Student: The target is an ATP-binding protein from Candidatus Woesearchaeota, perhaps just one domain of it. Its sequence is: METLHQKSPSKMEIFTAIQVCYELNEDNRKREFAGLIGAMKRLRLTKGIILTYDQEDELKIGGKPVVIKPVWKWLVECSHNQ
The binder is a nanobody of 123 residues, numbered straight along the chain, and it starts as: QVQLQESGGGLVQAGGSLRVSCAASGRGFDTPVSAWFRQAPGKEREFLAAMIGNGRVHYGDSVRGRFTISRDYAKNSVDLQLDGLRPEDTAVYYCAALVRPRDSPPGLYSLYWGQGTQVTVSS

This is the structural model for those sequences.
Amino acid sequence: METLHQKSPSKMEIFTAIQVCYELNEDNRKREFAGLIGAMKRLRLTKGIILTYDQEDELKIGGKPVVIKPVWKWLVECSHNQ
Amino acid sequence: QVQLQESGGGLVQAGGSLRVSCAASGRGFDTPVSAWFRQAPGKEREFLAAMIGNGRVHYGDSVRGRFTISRDYAKNSVDLQLDGLRPEDTAVYYCAALVRPRDSPPGLYSLYWGQGTQVTVSS
């Protein structure tokens, strides 16, 4: 979950690196994970999320938690945490 | 800075239609994720539809077959067509989108919300 920018009245700024793809598959998985981990390191973030059309999983990449989640589900969760 | 602006709300009779639109102020609207929600007084925000990139869409259960999300390239907007409107569809309609803030590092998105457009459906 990425930190909501200025449109959220929140004292808690939760920084999550976000990668958006339609589908993780054997052709793109390494690239998508590397991109996400690189962003997490550059921004000093400990959590990452990959938003997909319909895939869902929880795993660790390089010891860091990464959530794979459908975009619609993530959006619903964000709306409740407002 | 980027702001999302909804338009197209108003008063309509039951059974009628409206089209609401969402655009980013001052520039093109390029987002990997956009969505529409609504909120009636005293209720939580309700998910209506989401679009990923330029093609894949998902609809909430309450609007099955009545609402259609689409991209309007001429207006550079993400629209929601509201058909078969009922009084219980009365609400403020909000758009949301992932946008990279202008000065942010690559790969850092924020979820922005518009201020909403009122849709009122009379009996």
Where do the two meet?

Tutor: Mostly on a greasy surface. The target offers a helix running from Val71 to His80, a second helix with Ala39, Arg42 and Leu43, strand residues such as Ile18 and Val20, and loops carrying Lys11, Met12, Tyr22 and Tyr53. The binder covers these with its three binding loops, CDR1 to CDR3, helped by framework residues Phe37, Phe47 and Trp113. Everything here is computed, not measured: the interfaces are model-generated, and the binding effects are predictions scored from them. Mutations join the parent sequence only when the result is predicted to bind better.

Student: Round one is Pro105Thr in CDR3. The binder's Pro105 sits against the target's Leu43. What is the expected binding outcome relative to the parent sequence?

Tutor: Likely comparable, so the parent sequence stays. Thr105 only grazes Leu43, and the modelled pose shifts a little. Thr is smaller and more polar than Pro, but this contact at the edge of the site seems to carry little weight.

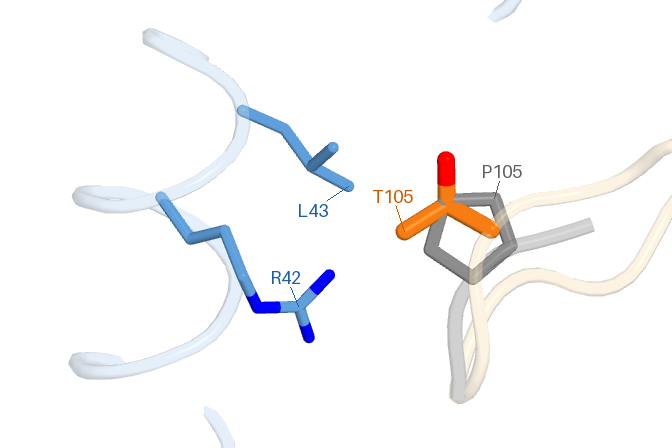
Pro105Thr in close-up, with the old side chain in gray, the new one in orange and the target's Arg42 and Leu43 in blue. In every panel, a dashed line is a polar contact in that particular model; the text follows the consensus of the predictions, so the two can differ.

Student: Round two is next door, Pro106Tyr. Pro106 has only a glancing contact with the target's Arg42. Is binding preserved?

Tutor: Essentially, yes, by prediction, and the parent sequence stands. Tyr106 settles on the target's Leu43, but the binder's Pro105 loses its own contact there. One neighbour probably just replaces the other on the same greasy patch.

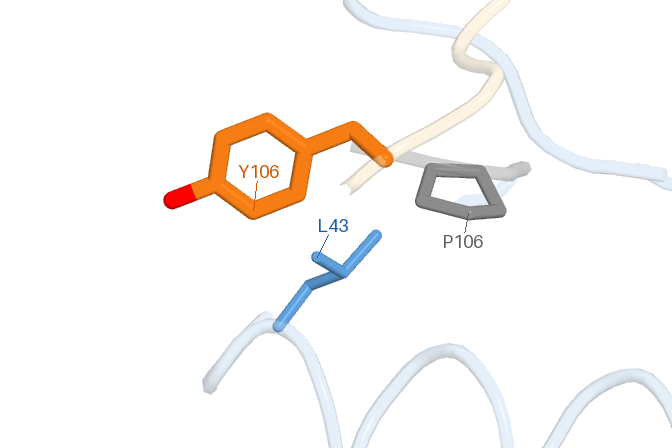
Pro106Tyr beside the target's Leu43, with the old binder laid onto the new pose.

Student: Round three is Tyr112Ala, late in CDR3. Tyr112 has no steady contact with the target. What does the mutation do to affinity?

Tutor: It is predicted to leave it unchanged, so nothing is carried forward. Ala112 makes no steady contact either, though the pose shifts. Removing a large side chain that wasn't touching the target plausibly costs little.

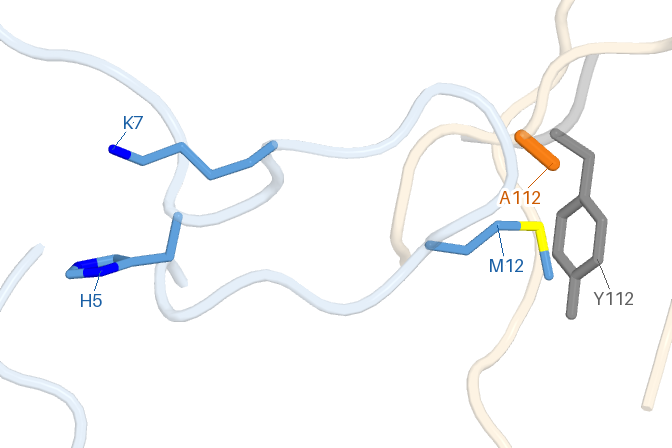
Tyr112Ala, with the target's His5, Lys7 and Met12 nearby.

Student: Round four changes two CDR2 residues together, Ile52Phe and Arg56His. Ile52 packs against the target's Tyr53 and Val71, and Arg56 against Tyr22 and Tyr53. Does the pair leave affinity intact?

Tutor: No, affinity is predicted to increase, and both mutations enter the parent sequence. Phe52 now reaches the target's Val20, Tyr22, Thr52, Tyr53 and Val71. His56 keeps Tyr22 and adds a hydrogen bond to it, while the binder's Tyr109 gains Ile18. There are losses too: Val33 lets go of Leu75, and the backbone of Val57 gives up its hydrogen bond to Tyr53. The larger aromatic ring at 52 may help by covering more greasy surface, but the two mutations can't be credited separately.

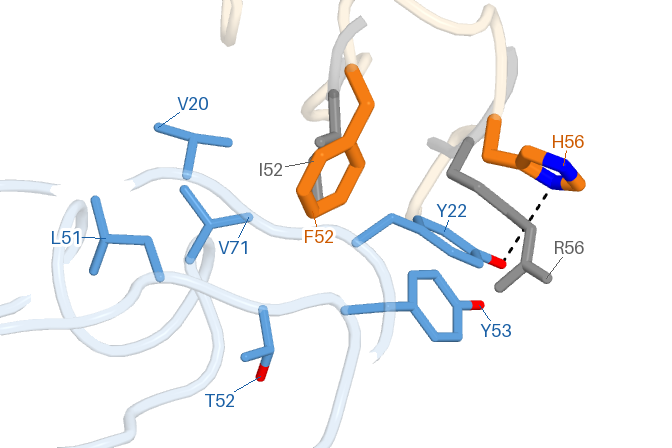
Ile52Phe and Arg56His, facing the target's Val20, Tyr22, Leu51, Thr52, Tyr53 and Val71.

Student: Round five is Phe52Val with Tyr109Met. In the parent sequence, Phe52 has those five target contacts and Tyr109 rests on the target's Ile18. Should the variant keep, gain or lose binding?

Tutor: It is likely to lose binding, so both mutations are dropped. Val52 holds only the target's Val71, and Met109 leaves Ile18 for Leu4. The hydrogen bond from His56 to Tyr22 goes as well, though Val33 regains Leu75 and Val57 regains its backbone bond to Tyr53. Val's smaller side chain may leave part of the surface uncovered, but Tyr109Met could share the blame.

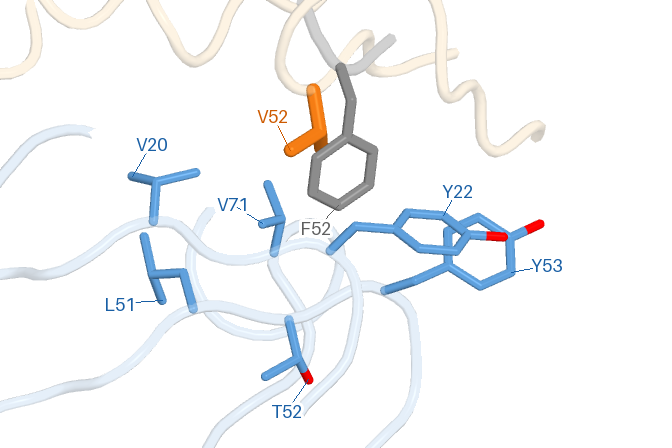
Phe52Val, among the target's Val20, Tyr22, Leu51, Thr52, Tyr53 and Val71.

Student: Round six pairs Leu111Tyr with Tyr112Phe in CDR3. Leu111 lies against the target's Trp74, Leu75 and Cys78, while Tyr112 still has no steady contact. What is expected relative to the parent sequence?

Tutor: Likely a large impairment, and the parent sequence is kept. Tyr111 gains a side-chain hydrogen bond to the backbone of the target's Leu75 and keeps Leu75 and Cys78, but loses Trp74. Phe112 just grazes Ser10, and the binder's Val33 loses Val20. The bulkier, more polar Tyr may suit this greasy spot poorly, though this pair alone can't show which mutation does the harm.

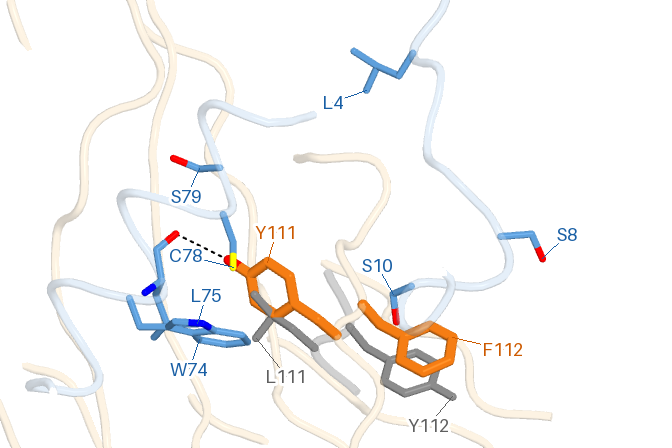
Leu111Tyr and Tyr112Phe, near the target's Leu4, Ser8, Ser10, Trp74, Leu75, Cys78 and Ser79.

Student: Round seven then tests Tyr112Phe alone, from the same contact-free starting point. Is binding preserved?

Tutor: Yes, it is predicted to be essentially preserved, and the parent sequence stands. Phe112 has no steady target contact, so losing Tyr's hydroxyl appears to matter little. That points to Leu111Tyr as the main source of the large predicted loss in the previous round.

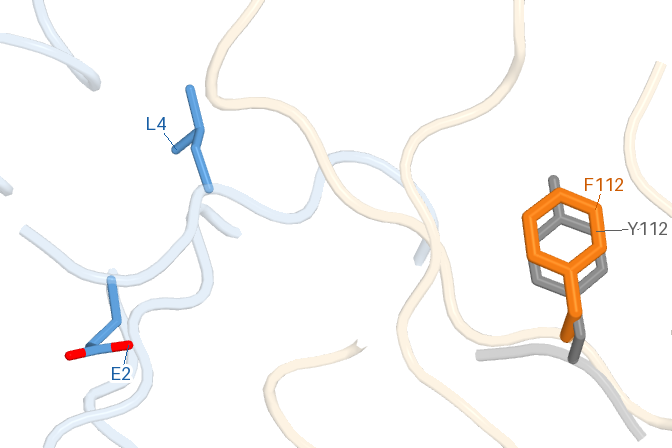
Tyr112Phe on its own, with the target's Glu2 and Leu4.

Student: Round eight is Leu111Ile, at the residue touching the target's Trp74, Leu75 and Cys78. What does it do to affinity?

Tutor: It is predicted to lower it, so Leu111 stays. Ile111 keeps Trp74 and Leu75 but misses Cys78, and the binder's Val33 loses Val20. Leu and Ile match in size and greasiness, so the shape of the side chain probably matters here.

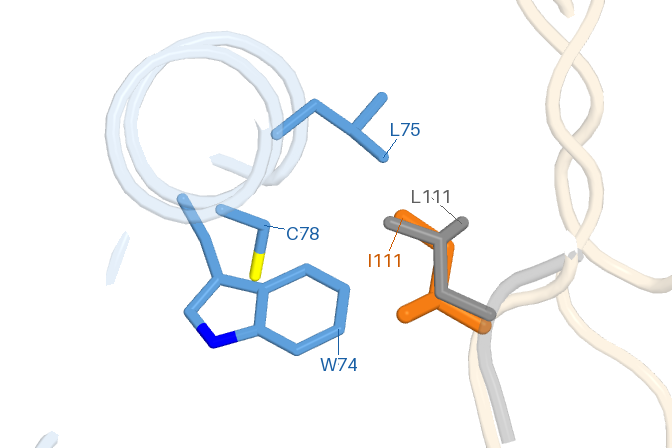
Leu111Ile against the target's Trp74, Leu75 and Cys78.

Student: Round nine combines Ala35Gly in CDR1 with Ser110Lys in CDR3. Ala35 grazes the target's Leu75, and Ser110 grazes Glu13. Does affinity stay intact?

Tutor: Yes, as predicted, and the parent sequence doesn't change. Neither new residue makes a steady contact, though the binder's Leu98 picks up Ile18. Lys could in principle attract the oppositely charged Glu13, but no lasting contact appears in the model.

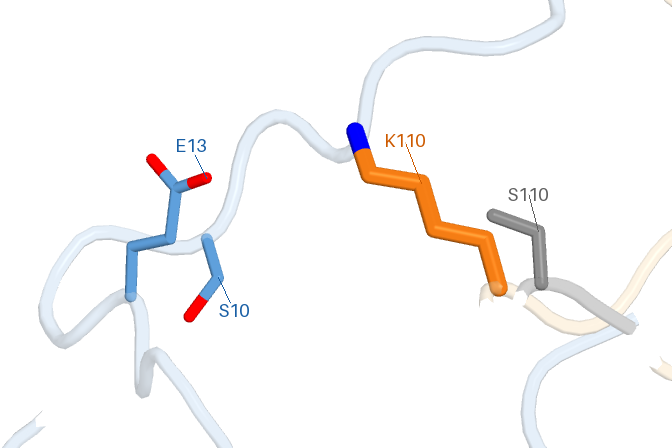
Ser110Lys, close to the target's Ser10 and Glu13.

Student: Round ten is Leu98Ser, at the start of CDR3. Leu98 packs against the target's Trp74. Would this variant keep, gain or lose binding?

Tutor: It is likely to lose binding, and by a large margin, so Leu98 is retained. Ser98 hardly reaches Trp74, the pose shifts, and the binder's Tyr109 loses Ile18. A small polar side chain probably can't replace Leu's greasy cover over Trp74.

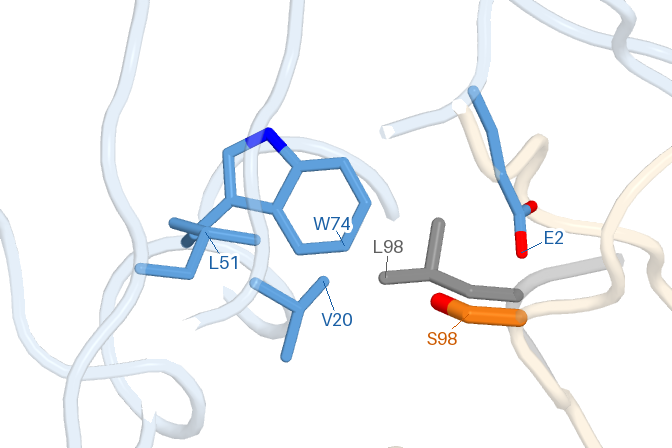
Leu98Ser, with the target's Glu2, Val20, Leu51 and Trp74.

Student: Round eleven is Pro32Ala in CDR1, where Pro32 packs against the target's Val20. What is the expected outcome relative to the parent sequence?

Tutor: Likely improved, so Pro32Ala is carried forward. Ala32 still covers Val20, and the visible gains lie elsewhere: the binder's Leu111 packs on Met12 and shares a backbone-to-backbone hydrogen bond with it, and Tyr112 now packs on Lys11. In exchange, Val33 loses Val20 and Leu111 loses Trp74. The smaller Ala may help by letting CDR3 settle differently, but that is an inference.

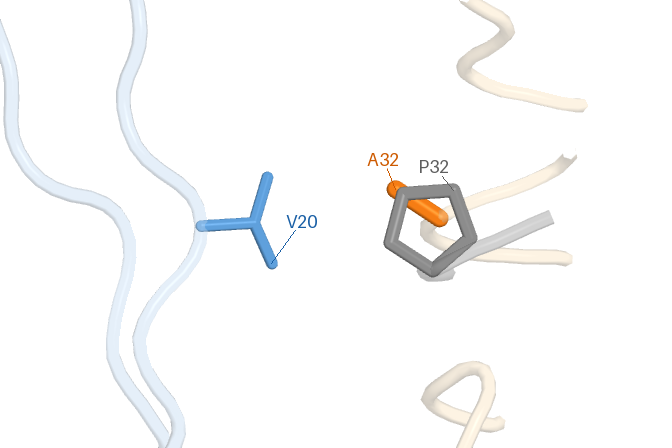
Pro32Ala next to the target's Val20.

Student: Round twelve takes Gly107Ser and Tyr109Trp together, both in CDR3. Gly107 shares a backbone-to-backbone hydrogen bond with the target's Ile18, and Tyr109 packs on Ile18 and Val20. Is binding preserved?

Tutor: No, it is predicted to be reduced, and the parent sequence stays. Yet the contacts look richer: Ser107 keeps the backbone bond and adds side-chain hydrogen bonds to Gln19 and the backbone of Ile18, while Trp109 keeps its packing and also bonds to Ile18's backbone. Even the binder's Ser110 gains Lys11. The contacts don't explain the drop.

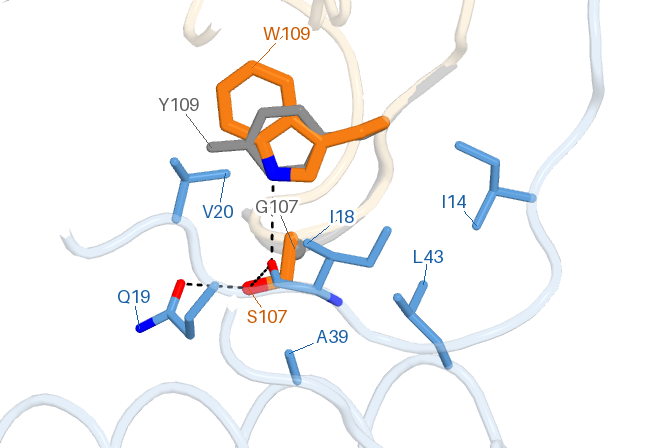
Gly107Ser and Tyr109Trp, around the target's Ile14, Ile18, Gln19, Val20, Ala39 and Leu43.

Student: Round thirteen joins His58Ala in CDR2 to Leu108Arg in CDR3. His58 packs on the target's Tyr53 and Trp72, and Leu108 grazes Ile14 and Leu43. What happens to affinity?

Tutor: It is predicted to stay unchanged, so neither mutation is adopted. Ala58 keeps Tyr53 but loses Trp72, whereas Arg108 packs firmly on Leu43. Elsewhere, small gains and losses are scattered across the interface, including the loss of His56's hydrogen bond to Tyr22. They may simply offset one another.

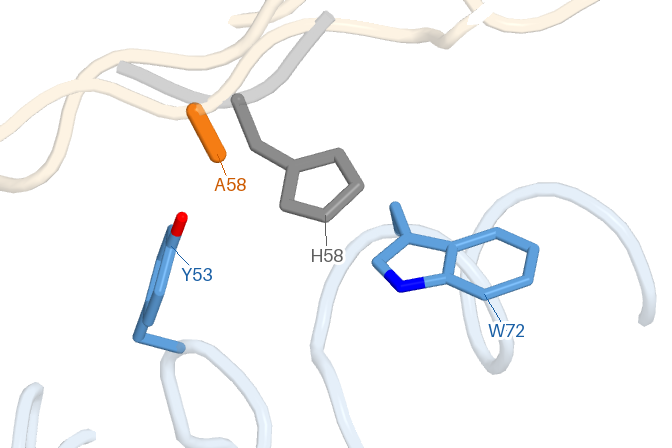
His58Ala, between the target's Tyr53 and Trp72.

Student: Round fourteen is Asn54Asp in CDR2. Asn54 only brushes the target's Tyr22. Does affinity remain intact?

Tutor: Yes, by prediction, with no change to the parent sequence. Asp54 brushes Tyr22 just as lightly. The binder's His56 loses its hydrogen bond to Tyr22, while Ser110 gains Lys11. A negative charge at this lightly used position seems neither to help nor to hurt.

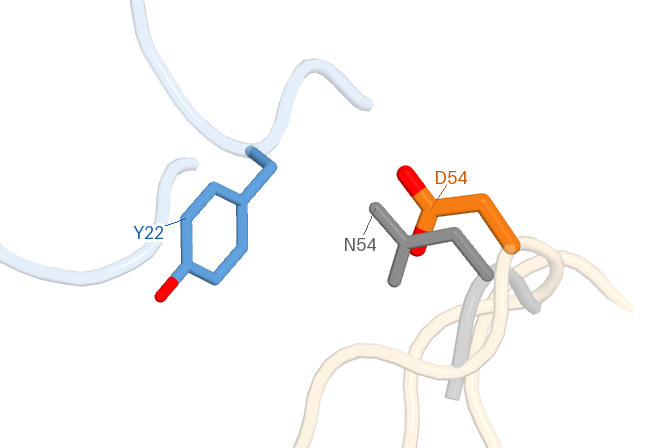
Asn54Asp beside the target's Tyr22.

Student: Round fifteen is Ala50Leu, also in CDR2. Ala50 lightly touches the target's Leu75. Should binding be kept, gained or lost?

Tutor: It is likely to be kept, and the parent sequence stands. Leu50 packs on the target's Val71 and Trp72, and the backbone of the binder's Pro106 gains a hydrogen bond to Arg42. The larger greasy side chain finds contacts, but they bring no predicted benefit, and the model doesn't show why.

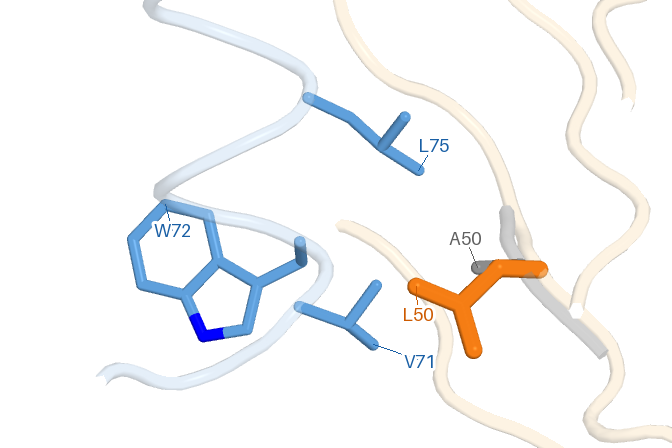
Ala50Leu near the target's Val71, Trp72 and Leu75.

Student: Round sixteen pairs Ser104Gly with Leu108Lys in CDR3. Ser104 has no steady target contact, and Leu108 grazes Ile14 and Leu43. What is expected relative to the parent sequence?

Tutor: Likely improved, so both mutations join the parent sequence. Gly104 still touches nothing steadily, while Lys108 packs on Leu43. Lys may cover Leu43 with its long carbon chain while its charge stays in water, but Ser104Gly could contribute too.

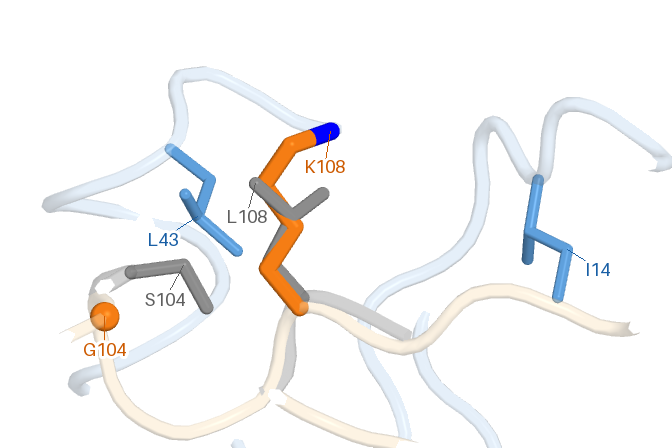
Ser104Gly and Leu108Lys, by the target's Ile14 and Leu43.

Student: Round seventeen is Phe52Leu with Asn54His. Phe52 still has its five target contacts, and Asn54 brushes Tyr22. Is binding preserved?

Tutor: Essentially yes, by prediction, so the parent sequence keeps Phe52 and Asn54. Leu52 holds only Val71, and His54 has no steady contact. His56 swaps its hydrogen bond to Tyr22 for packing on Tyr53, and the backbone of Val57 bonds to Tyr53. Those gains may compensate for Phe's lost reach.

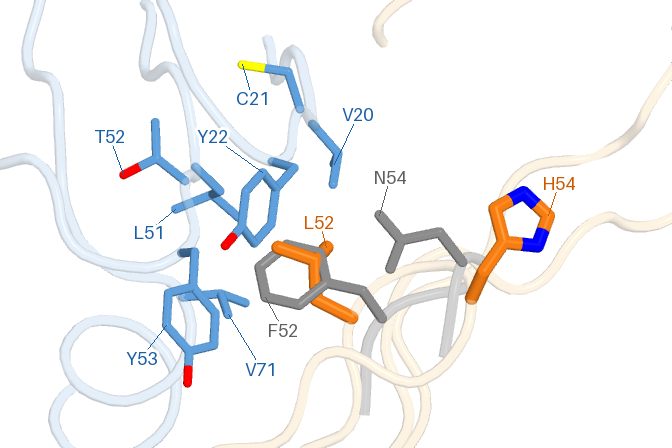
Phe52Leu and Asn54His, with the target's Val20, Cys21, Tyr22, Leu51, Thr52, Tyr53 and Val71.

Student: Round eighteen is Gly107Tyr with Tyr112Gln. Gly107 has its backbone bond to the target's Ile18, and Tyr112 packs on Lys11. What does the pair do to affinity?

Tutor: It is predicted to lower it, so the parent sequence remains. Tyr107 keeps the backbone bond and spreads over Ala17, Ile18, Gln19, Gly35, Leu36 and Ala39. But Gln112 drops Lys11, the binder's Leu111 loses both its bond and its packing with Met12, and Tyr109 loses Val20. The bulky Tyr may disturb its neighbours, though the two mutations can't be separated.

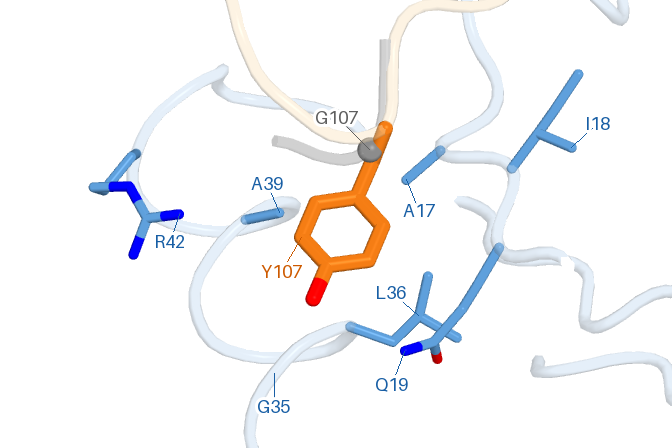
Gly107Tyr over the target's Ala17, Ile18, Gln19, Gly35, Leu36, Ala39 and Arg42.

Student: So which design comes out on top?

Tutor: The one from round sixteen, carrying Pro32Ala, Ile52Phe, Arg56His, Ser104Gly and Leu108Lys. It is predicted to bind far better than the start, though whether it truly binds is unknown.
Its sequence is: QVQLQESGGGLVQAGGSLRVSCAASGRGFDTAVSAWFRQAPGKEREFLAAMFGNGHVHYGDSVRGRFTISRDYAKNSVDLQLDGLRPEDTAVYYCAALVRPRDGPPGKYSLYWGQGTQVTVSS

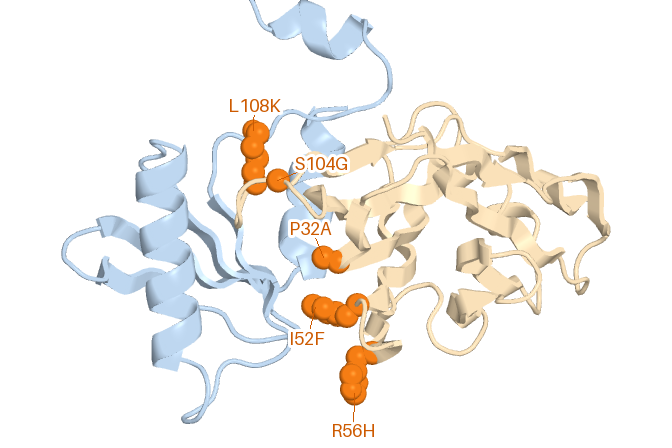
The whole final complex, with the target in pale blue, the binder in pale orange and the side chains that differ from the start as orange spheres.

Student: What does this target want from a binder?

Tutor: The predictions favor greasy side chains of the right shape in the middle of CDR3's footprint. Leu98 should stay, since Ser is predicted to cost a great deal. Leu111 should too, since even Ile is predicted to weaken binding and Tyr looks worse still.

In CDR1, they favor a small Ala at 32, over Val20. In CDR2, they favor a large greasy residue at 52: Phe arrived with His56, Leu held up alongside Asn54His, and Val fell short alongside Tyr109Met. At 108, a long, positively charged chain over Leu43 looks acceptable, and Lys may be better than Leu, though it came with Ser104Gly.

Be cautious at Gly107 and Tyr109, because every pair that altered either one was predicted to do worse, even when it added contacts. Positions 54, 105 and 106 look tolerant. So does 112 for Ala or Phe, but both were tried before Tyr112 touched Lys11. Phe37, Phe47 and Trp113 also line the modelled interface, but no mutation tests them. Above all, don't simply count contacts: extra ones at 50 brought no predicted gain, and those at 107 came with a loss.